Q: Which two sequences are we starting from?

A: The target is a TNase-like domain-containing protein from Bacillaceae, and the binder is a nanobody. Each is numbered sequentially along the chain shown.
Target: MQPYFYNAECIGVTDGDTCTVKIDVGFGFSTIQKLRFLGVNTPERHVEGYEEATQFTEDKILNKEIIINTHKKDAFGRWLADIYYKEDDAYRSLNEDLLTNELAVVYK
Starting binder: QVQLQESGGGLVQAGGSLRLSCAASGRIYSNAIFGWFRQAPGKEREFVAAISLSDGSTNYADSVKGRFTISRDNAKNTVYLQMNSLKPEDTAVYYCAALDFPSPLLKYEYWGQGTQVTVSS

The predicted pose of the binder on its target:
């Protein structure tokens, strides 16, 4: 069984901790899946910080190729995932960057 | 648990045709993706064609577009590669492969043992 790492393109951002991705599953085929970022919680719509967290996520991943590590589906049908994006020739964890920039809190 | 068996290879003159078959044994999910790959001596294995069982959509390598057609028979768990207008450059061992998805991101990969295609000039 292959590990749960995939090349993907972010095709939509719902908020700072949730996005829609087109995932390369092999042989030239893709699947569209909704991701929930593992271990973090960003402000909801109408809460202070929502726009900043959403914009940060959009700036880093929207319409860009990323690497994702998927874990399991949650109760709402979203895949819990770690998100890795490339910046300055290095990969960074978006999950960790949201916390480090005080745009998210740890999600219990 | 899934096994893939290729058949239909052989020797053919340039300009001729062959039809390869790939029969899957065991349980295959209805969203599986089948592919054909080939490997010529001294070269890396290369993608040829693929088909999704769920909706019949296909992908082809540029080198075979217009000459090769991939198709499926879901009732027989069999995938076919119709190869027309064959060239000596198509000479290779052809492998069937499958990606099977018990859930959208849980992927199992299977490979056949290969069938030799030889195109003489």
């Amino acid at each position: 069984m292959q590990p749960y790492f995939y090349n993907a393109e972010c095709i939509g951002v719902t908020d700072g901790d949730t996005c829609t991705v087109k995932i390369d599953v092999g042989f030239g085929f893709s699947t569209i899946q909704k991701l929930r970022f593992l271990g973090v919680n960003t402000p909801e719509r109408h809460v202070e910080g929502y726009e900043e967290a959403t914009q940060f996520t959009e700036d880093k991943i929207l319409n860009k190729e990323i690497i994702i590590n998927t874990h399991k589906k949650d109760a709402f049908g979203r895949w819990l995932a770690d998100i890795y994006y490339k910046e300055d020739d290095a990969y960074r964890s978006l999950n960790e960057d949201l916390l480090t920039n005080e745009l998210a809190v740890v999600y219990k | 648990q899934v096994q893939l068996q290729e058949s239909g290879g052989g020797l053919v003159q340039a300009g001729g045709s062959l039809r390869l078959s790939c029969a899957a044994s065991g349980r295959i999910y209805s969203n599986a993706i089948f592919g054909w790959f080939r490997q010529a001596p001294g070269k890396e294995r290369e993608f040829v064609a693929a088909i999704s069982l769920s909706d019949g959509s296909t992908n082809y390598a540029d080198s075979v577009k217009g000459r090769f057609t991939i198709s499926r028979d879901n009732a027989k768990n069999t995938v076919y590669l119709q190869m027309n207008s064959l060239k000596p450059e198509d000479t290779a061992v052809y492998y069937c492969a499958a990606l099977d998805f018990p859930s959208p991101l849980l992927k199992y990969e299977y490979w056949g043992q290969g069938t030799q295609v030889t195109v003489s000039s």

Q: Where does the binder sit?

A: On a mostly greasy strand surface. Binder residues Ile33, Ala50, Leu99 and Asn59 gather around the target's Phe27 loop, while CDR3 residues Pro104 to Lys107 run along target Tyr4, Tyr6, Val25 and Trp79. Everything here is computed, not measured: structures are predicted, and each call of stronger or weaker rests on how the predicted interface scores.

Q: I wonder if you could help me understand the effect of Ile33Val, Gly35Ser and Leu105Phe on how well the binder recognises the target.

A: Recognition is predicted to suffer badly, so the baseline stays as it was. In the baseline, Ile33 (CDR1) packs against target Phe27 and Phe29, Gly35 just grazes Phe27, and Leu105 (CDR3) nestles among Tyr6, Ile23, Gln33, Thr70 and Trp79, with a backbone hydrogen bond to Tyr6. The variant has no reliable predicted placement. Phenylalanine may be too bulky for leucine's spot, but the three mutations can't be separated.

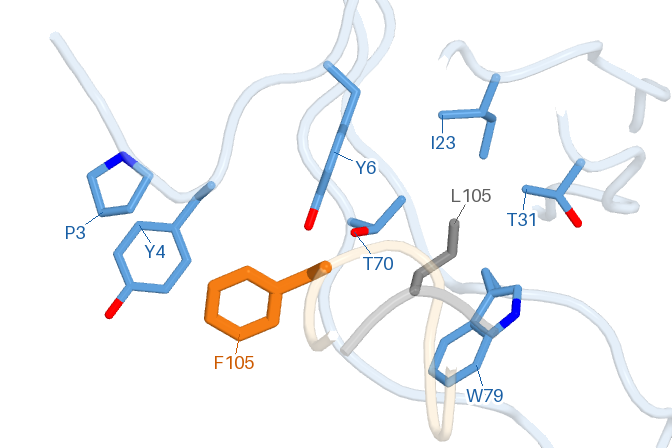
Close-up of Leu105Phe, with the old side chain gray, the new one orange and target residues including Tyr6, Ile23, Thr70 and Trp79 blue. Here and below, any dashes link polar atoms that lie close in one sampled model; the text counts only contacts that most of the models share.

Q: What's the likely effect of Ser52Arg together with Lys107Arg?

A: Likely a gain in binding, and both mutations join the baseline. Arg52 (CDR2) packs on target Phe29, as Ser52 did. At position 107 (CDR3), the lysine side chain hydrogen-bonds to the backbone of Val25; the arginine side chain bonds to the backbones of both Phe5 and Val25 and packs on Tyr6 and Val25. The backbone of 107 also bonds with that of Pro3, which Leu106 now touches. Arginine's greater hydrogen-bonding capacity probably helps, though the pair shares the credit.

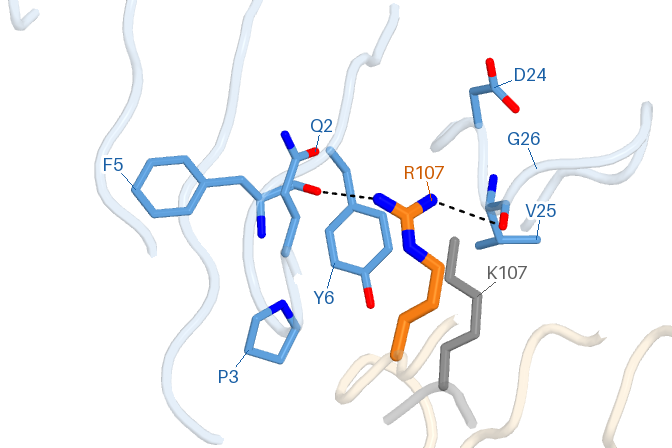
Close-up of Lys107Arg beside target residues Pro3, Phe5, Tyr6 and Val25.

Q: Would the Arg107Pro variant bind the target weaker than the baseline, or stronger?

A: Weaker, most likely, and by a wide margin; arginine stays. Pro107 loses the hydrogen bonds to Pro3, Phe5 and Val25 and only skims target Tyr4 and Tyr6. This is a single mutation, so the predicted loss is its own. Proline's short, nonpolar side chain can't replace arginine's hydrogen bonds, which probably accounts for much of it.

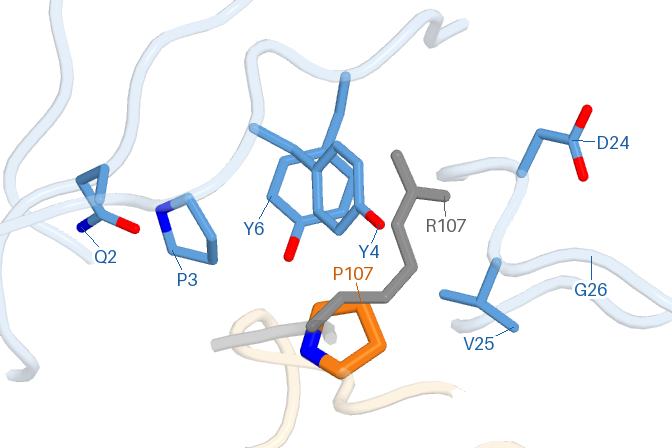
Close-up of Arg107Pro beside target residues Pro3, Tyr4, Tyr6 and Val25.

Q: True or false: Phe34Met, Arg52Met and Leu105Tyr together make the binder a weaker binder of the target.

A: True, it becomes much weaker by prediction, and the baseline is unchanged. Phe34 (CDR1) merely brushes target Phe27, Arg52 packs on Phe29, and Leu105 is buried against Tyr6, Ile23, Thr70 and Trp79. With all three replaced, the model can't settle the binder with any confidence. Tyrosine brings extra bulk and a polar group to a greasy spot, a possible cause, but no one mutation can be blamed.

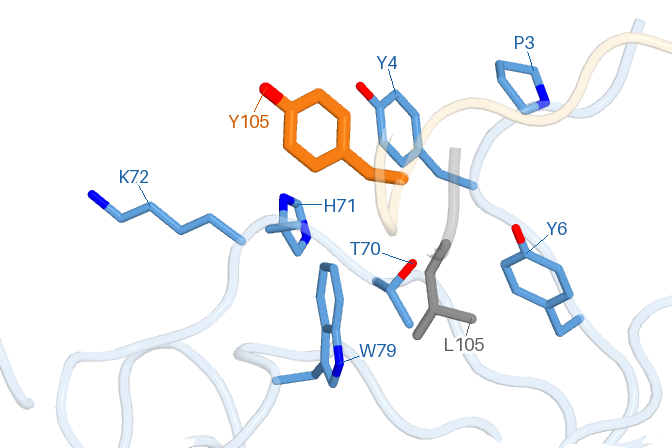
Close-up of Leu105Tyr, the variant laid onto the earlier design's pose, with target residues including Tyr4, Tyr6, Thr70 and Trp79.

Q: I wonder if you could help me understand the effect of Gly35Asp on how well the binder recognises the target.

A: Recognition is expected to suffer severely, and glycine stays. Gly35, in CDR1, has no side chain and only lightly touches target Phe27. With aspartate there, the predicted placement is no longer dependable. A likely reason is that a negative charge is a poor neighbour for an aromatic ring, and here no other mutation shares the blame.

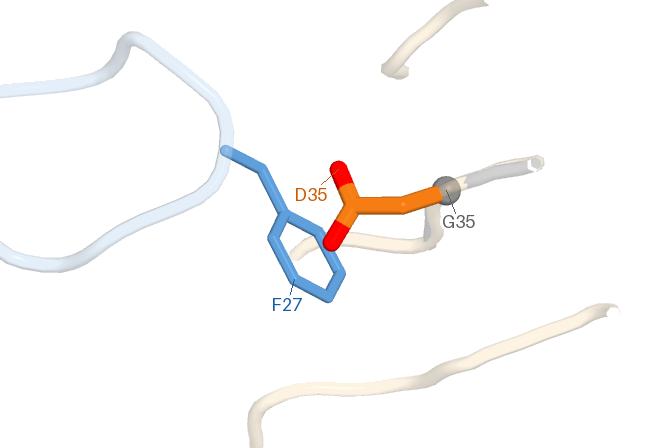
Close-up of Gly35Asp, the variant laid onto the earlier design's pose, with target residue Phe27.

Q: What's the likely effect of Leu99Ile?

A: Likely a loss in binding, and a large one, so leucine is kept. Oddly, Ile99 (CDR3) packs on target Gly26 and Phe27 just as Leu99 does. The losses appear elsewhere: Leu106 leaves Pro3, and Arg107 drops its hydrogen bonds to Pro3 and Phe5. The two side chains are equal in size and differ only in shape, and the contacts at 99 don't explain so big a drop.

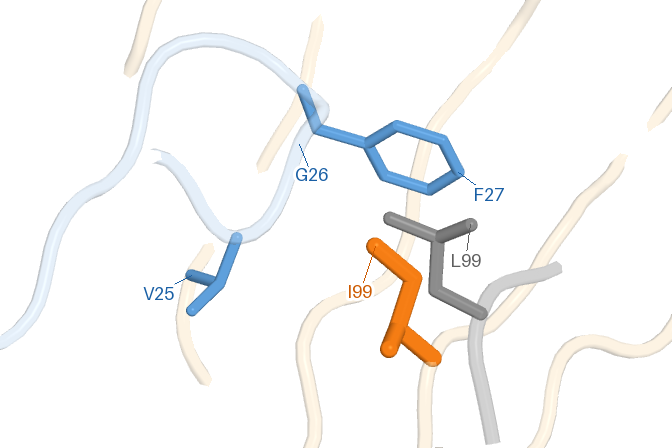
Close-up of Leu99Ile beside target residues Val25, Gly26 and Phe27.

Q: Would the variant with Asn59Thr and Tyr108Phe bind the target weaker than the baseline, or stronger?

A: Weaker, most likely, by a large margin; neither mutation is kept. The side chain of Asn59 (CDR2) hydrogen-bonds to the backbone of target Phe27 and Gly28 and packs on Gly28 and Phe29. Tyr108 (CDR3) rests on Pro3. The variant gives no trustworthy pose. Threonine lacks asparagine's amide group, which may cost those bonds, but the two mutations came together.

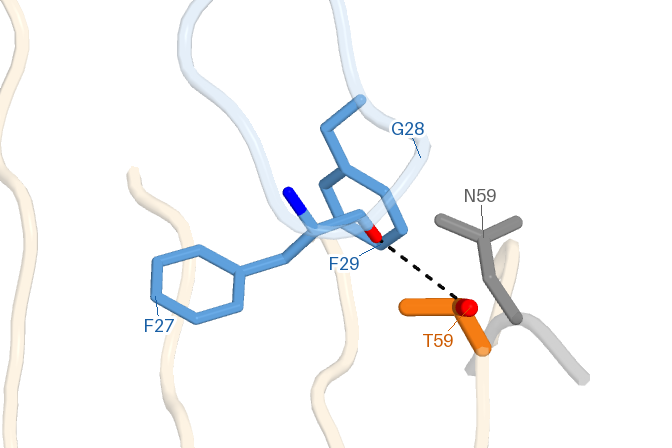
Close-up of Asn59Thr beside target residues Phe27, Gly28 and Phe29.

Q: True or false: Leu105Pro with Arg107Lys makes the binder a weaker binder of the target.

A: True, it is predicted to become weaker, though not drastically, and the baseline holds. Pro105 keeps the backbone hydrogen bond to target Tyr6 and touches Tyr4, Thr70, His71, Lys72 and Trp79, but no longer packs on Tyr6 or Ile23. Lys107 is left with packing on Tyr6 alone, without arginine's hydrogen bonds, and Leu106 loses Pro3. Lysine's smaller hydrogen-bonding capacity probably contributes; the shares can't be divided.

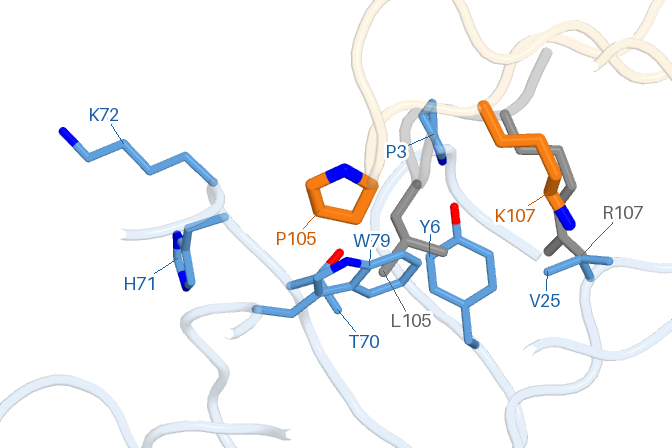
Close-up of Leu105Pro and Arg107Lys beside target residues including Tyr6, Val25, Thr70 and Trp79.

Q: I wonder if you could help me understand the effect of Arg52His on how well the binder recognises the target.

A: Recognition is predicted to suffer a great deal, so arginine stays. His52 still packs on target Phe29, as Arg52 does. What disappears is at the other end of the interface: Leu106's contact with Pro3 and Arg107's hydrogen bonds to Pro3 and Phe5. Histidine is smaller and usually carries less positive charge, but the contacts at 52 don't show why that should matter so much.

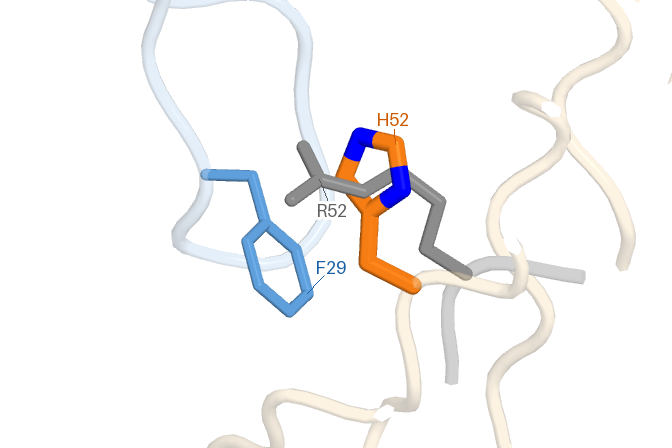
Close-up of Arg52His beside target residue Phe29.

Q: What's the likely effect of Asp100Asn?

A: Likely a gain in binding, and Asn100 joins the baseline. Yet neither residue, in the middle of CDR3, has a steady contact with the target. The mutation removes a negative charge while keeping a similar size, which may suit the surroundings better, but the contacts leave the gain unexplained.

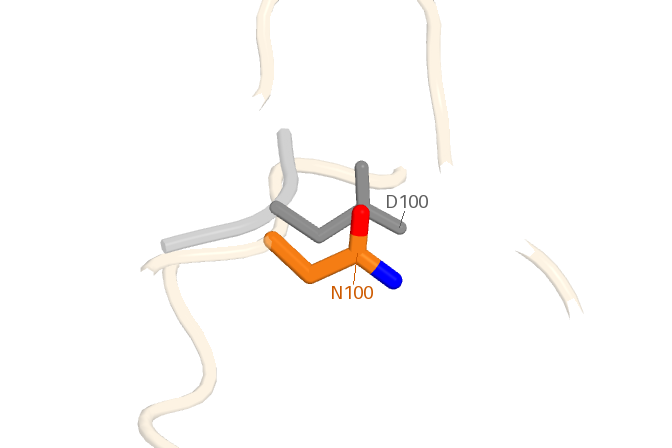
Close-up of Asp100Asn, with no target residue close enough to be drawn.

Q: Would the variant with Ile51Arg and Tyr108Gln bind the target weaker than the baseline, or stronger?

A: Weaker, most likely, so neither is carried forward. Arg51 (CDR2) only grazes target Phe29, just as Ile51 does. Gln108 loses tyrosine's packing on Pro3, and nearby Arg107 gives up its hydrogen bond to Phe5 and its packing on Tyr6. Losing the aromatic ring at 108 is a plausible cause, but this pair alone can't settle it.

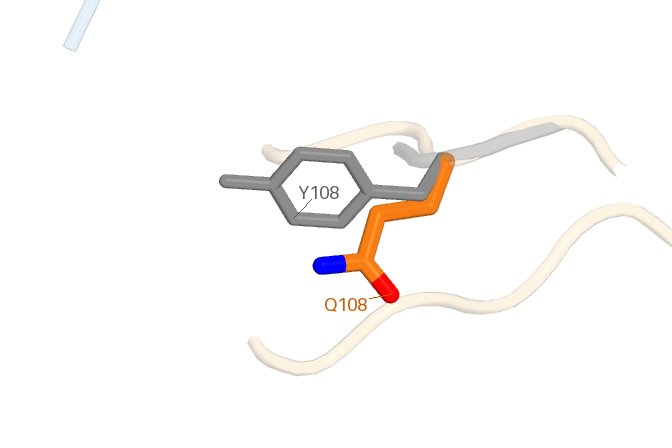
Close-up of Tyr108Gln, the old binder laid onto the new pose, with no target residue close enough to be drawn.

Q: True or false: Ile33Trp, Pro104Val and Leu106Met together make the binder a weaker binder of the target.

A: True, much weaker by prediction, and all three are dropped. Ile33 packs on target Phe27 and Phe29, Pro104 (CDR3) on Trp79, and Leu106 on Pro3 and Tyr4. The variant's placement can't be trusted. Tryptophan is far larger than isoleucine and may not fit, but any of the three could be responsible.

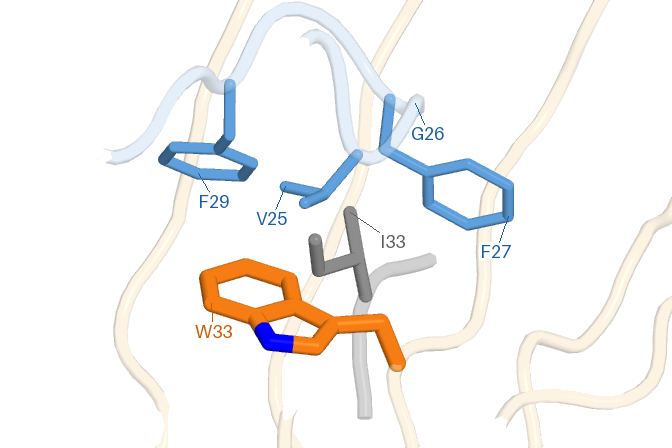
Close-up of Ile33Trp beside target residues Val25, Gly26, Phe27 and Phe29.

Q: I wonder if you could help me understand the effect of Ala50Trp, Ser57Ile and Thr58Pro on how well the binder recognises the target.

A: Recognition is expected to suffer heavily, and the baseline stands. All three sit in CDR2: Ala50 packs on target Phe27, while Ser57 and Thr58 have only passing contact with Phe29. The model finds no convincing pose for the variant. Swapping tiny alanine for bulky tryptophan may crowd Phe27, though the other two mutations can't be cleared.

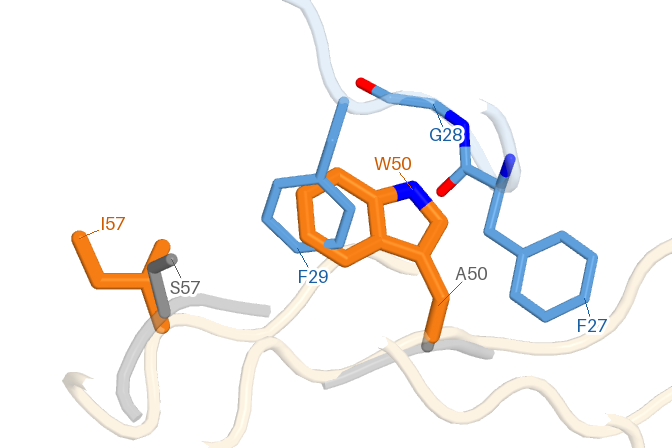
Close-up of Ala50Trp and Ser57Ile, the variant laid onto the earlier design's pose, with target residues Phe27, Gly28 and Phe29.

Q: What's the likely effect of Tyr108Gln by itself?

A: Likely a loss in binding, so tyrosine remains. Gln108 has no steady contact where Tyr108 packs on target Pro3, and Arg107 loses its hydrogen bond to Phe5. With nothing else changed, the predicted loss belongs to this mutation in this baseline. Glutamine has no aromatic ring to lay against proline, a probable reason.

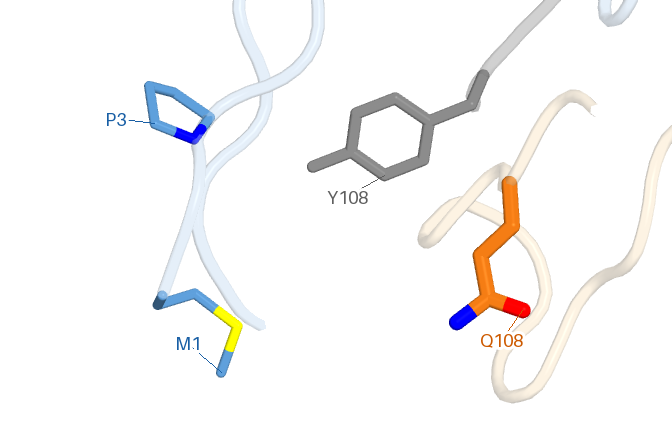
Close-up of Tyr108Gln beside target residues Met1 and Pro3.

Q: Would the variant with Ile51Arg and Ser103Glu bind the target weaker than the baseline, or stronger?

A: Probably neither; the two are predicted to be roughly equal, and the baseline isn't changed. Arg51 grazes target Phe29 as Ile51 does, and Glu103 (CDR3), like Ser103, makes no steady contact. Two new charges that find no partner on the target would be expected to change little.

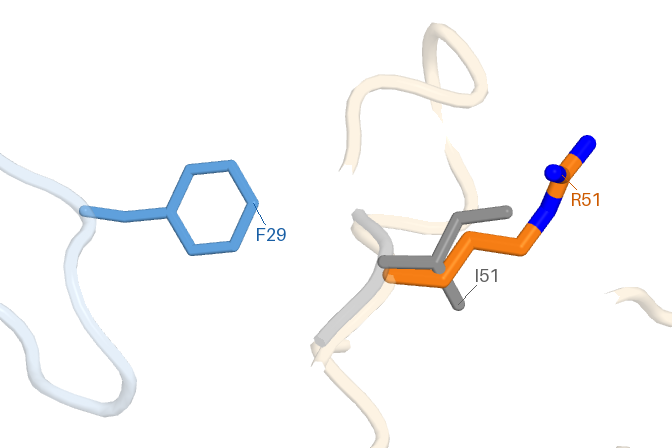
Close-up of Ile51Arg beside target residue Phe29.

Q: True or false: Ile51Arg, Ser103Glu and Tyr108Gln together make the binder a weaker binder of the target.

A: False, it is predicted to become a stronger binder, and all three mutations enter the baseline. Glu103 now forms a salt bridge with target Lys73 and packs on Trp79, a natural match of opposite charges. Arg52's side chain gains a hydrogen bond to the backbone of Ser30, Leu105 reaches Gln33, and Leu106 reaches Trp79. The costs are Tyr108's packing on Pro3 and Arg107's bond to Phe5. Tyr108Gln lowers predicted binding alone but raises it beside the other two, so its value depends on its company.

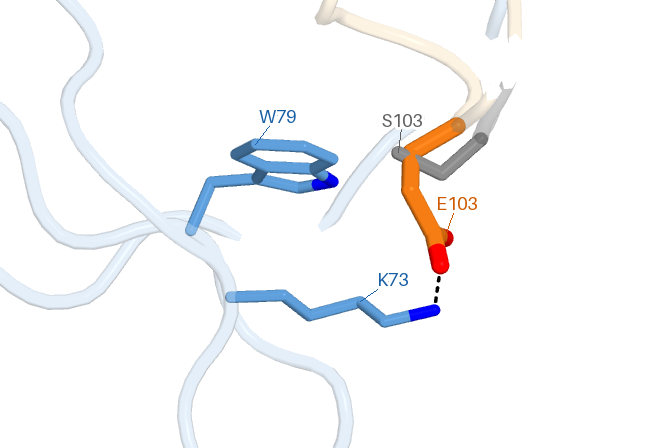
Close-up of Ser103Glu, the old binder laid onto the new pose, with target residues Lys73 and Trp79.

Q: I wonder if you could help me understand the effect of Ala50Leu, Pro104Asp and Leu106Lys on how well the binder recognises the target.

A: Recognition is predicted to suffer badly, and none is kept. Ala50 packs on target Phe27, Pro104 on Gln33 and Trp79, and Leu106 on Tyr4 and Trp79. Once they are replaced, no credible pose remains. Putting charges at 104 and 106, where nonpolar side chains meet aromatic ones, is a likely problem, but the blame is shared.

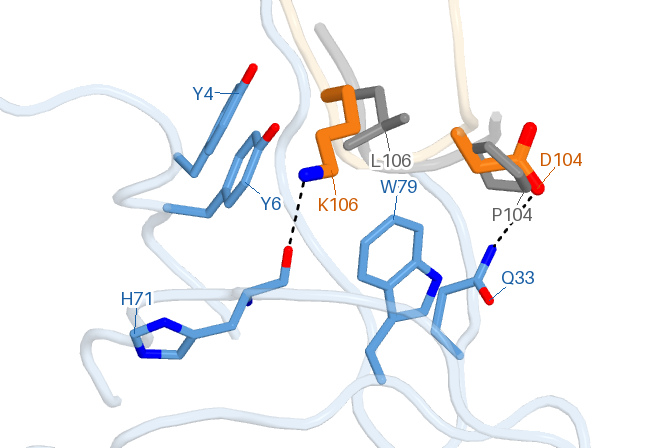
Close-up of Pro104Asp and Leu106Lys beside target residues including Tyr4, Gln33 and Trp79.

Q: What's the likely effect of Phe34Asn, Gly35Lys and Phe101Gly?

A: Likely a loss in binding, and a large one; the baseline is kept. Phe34 and Gly35 lie lightly against target Phe27, and Phe101 (CDR3) packs on Val25. The variant's predicted position is too uncertain to read. Phe101Gly removes a whole aromatic side chain and Gly35Lys adds a charge near Phe27; either could hurt, and the variant can't say which does.

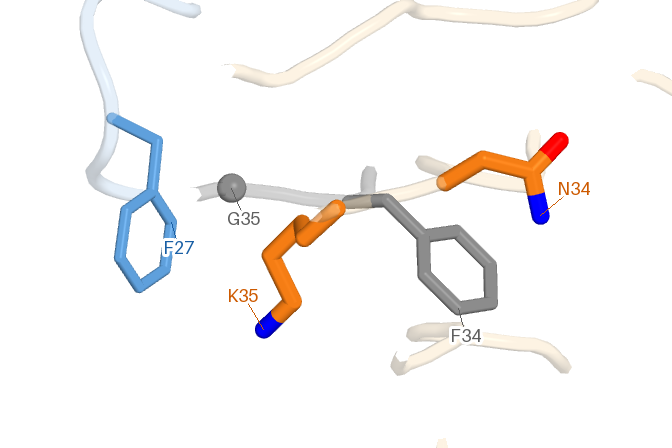
Close-up of Phe34Asn and Gly35Lys beside target residue Phe27.

Q: Would the variant with Phe34Met, Glu103Gln and Leu105Ile bind the target weaker than the baseline, or stronger?

A: Weaker, most likely, and by a lot, so the baseline stays. Gln103 still packs on target Trp79 but, being uncharged, can't keep the salt bridge to Lys73. Ile105 holds its backbone hydrogen bond to Tyr6 and most of its packing, losing Gln33. Met34 loses the light touch on Phe27, and Pro104 comes away from Trp79. The lost salt bridge probably matters, but the mutations act together.

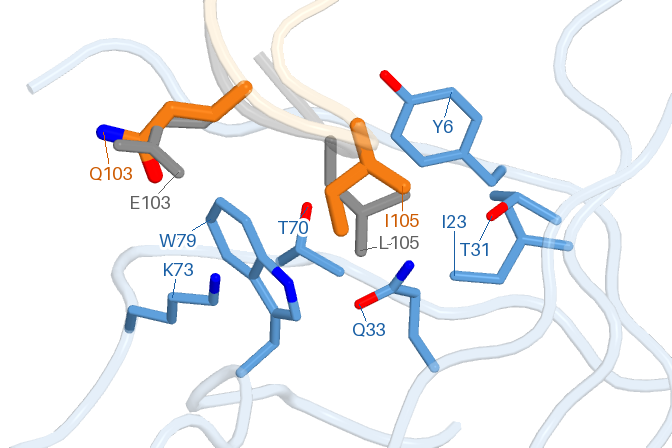
Close-up of Glu103Gln and Leu105Ile beside target residues including Tyr6, Gln33, Lys73 and Trp79.

Q: So which design comes out best?

A: The baseline carrying Ile51Arg, Ser52Arg, Asp100Asn, Ser103Glu, Lys107Arg and Tyr108Gln. It is predicted to bind far better than the starting design, in a confident pose, though whether it really binds is unknown.
Final binder: QVQLQESGGGLVQAGGSLRLSCAASGRIYSNAIFGWFRQAPGKEREFVAARRLSDGSTNYADSVKGRFTISRDNAKNTVYLQMNSLKPEDTAVYYCAALNFPEPLLRQEYWGQGTQVTVSS

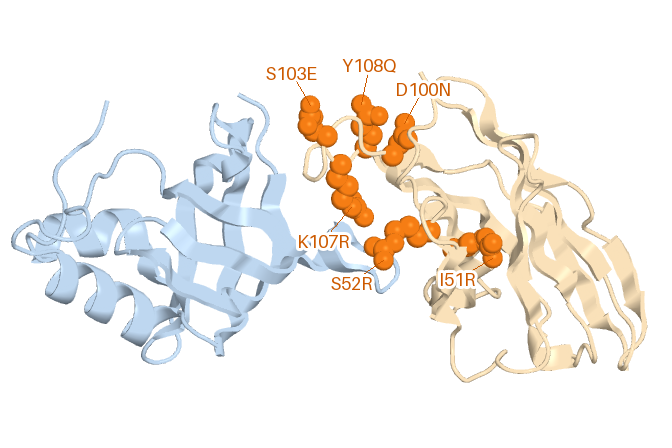
The whole final complex, target pale blue and binder pale orange, with the side chains that differ from the start as orange spheres.

Q: What does this target want from a binder?

A: Around target Phe27 and Phe29, the predictions favor compact nonpolar residues: Ile33, Ala50 and Leu99. Even isoleucine at 99 costs a lot. Keep Gly35 bare, since aspartate alone is harmful there, and keep Asn59, whose side chain bonds to the loop's backbone. Arg52 is favored over histidine, though its contacts don't fully say why.

Along the strands, Leu105 looks best left alone: phenylalanine, tyrosine, proline and isoleucine all appear in weaker variants, though never by themselves. Pro104 and Leu106 suit the aromatic surface of Tyr4 and Trp79, and replacing them, especially with charges, looks risky, again judging from combined mutations. Position 107 wants a long, hydrogen-bonding side chain, ideally arginine, and not proline.

At the edge, a negative charge at 103 can pair with target Lys73, but that pairing and its gain appear only with Arg51 and Gln108 both present. The broad lesson is to match grease with grease, save charge for a partner that can answer it, and test mutations together as well as alone.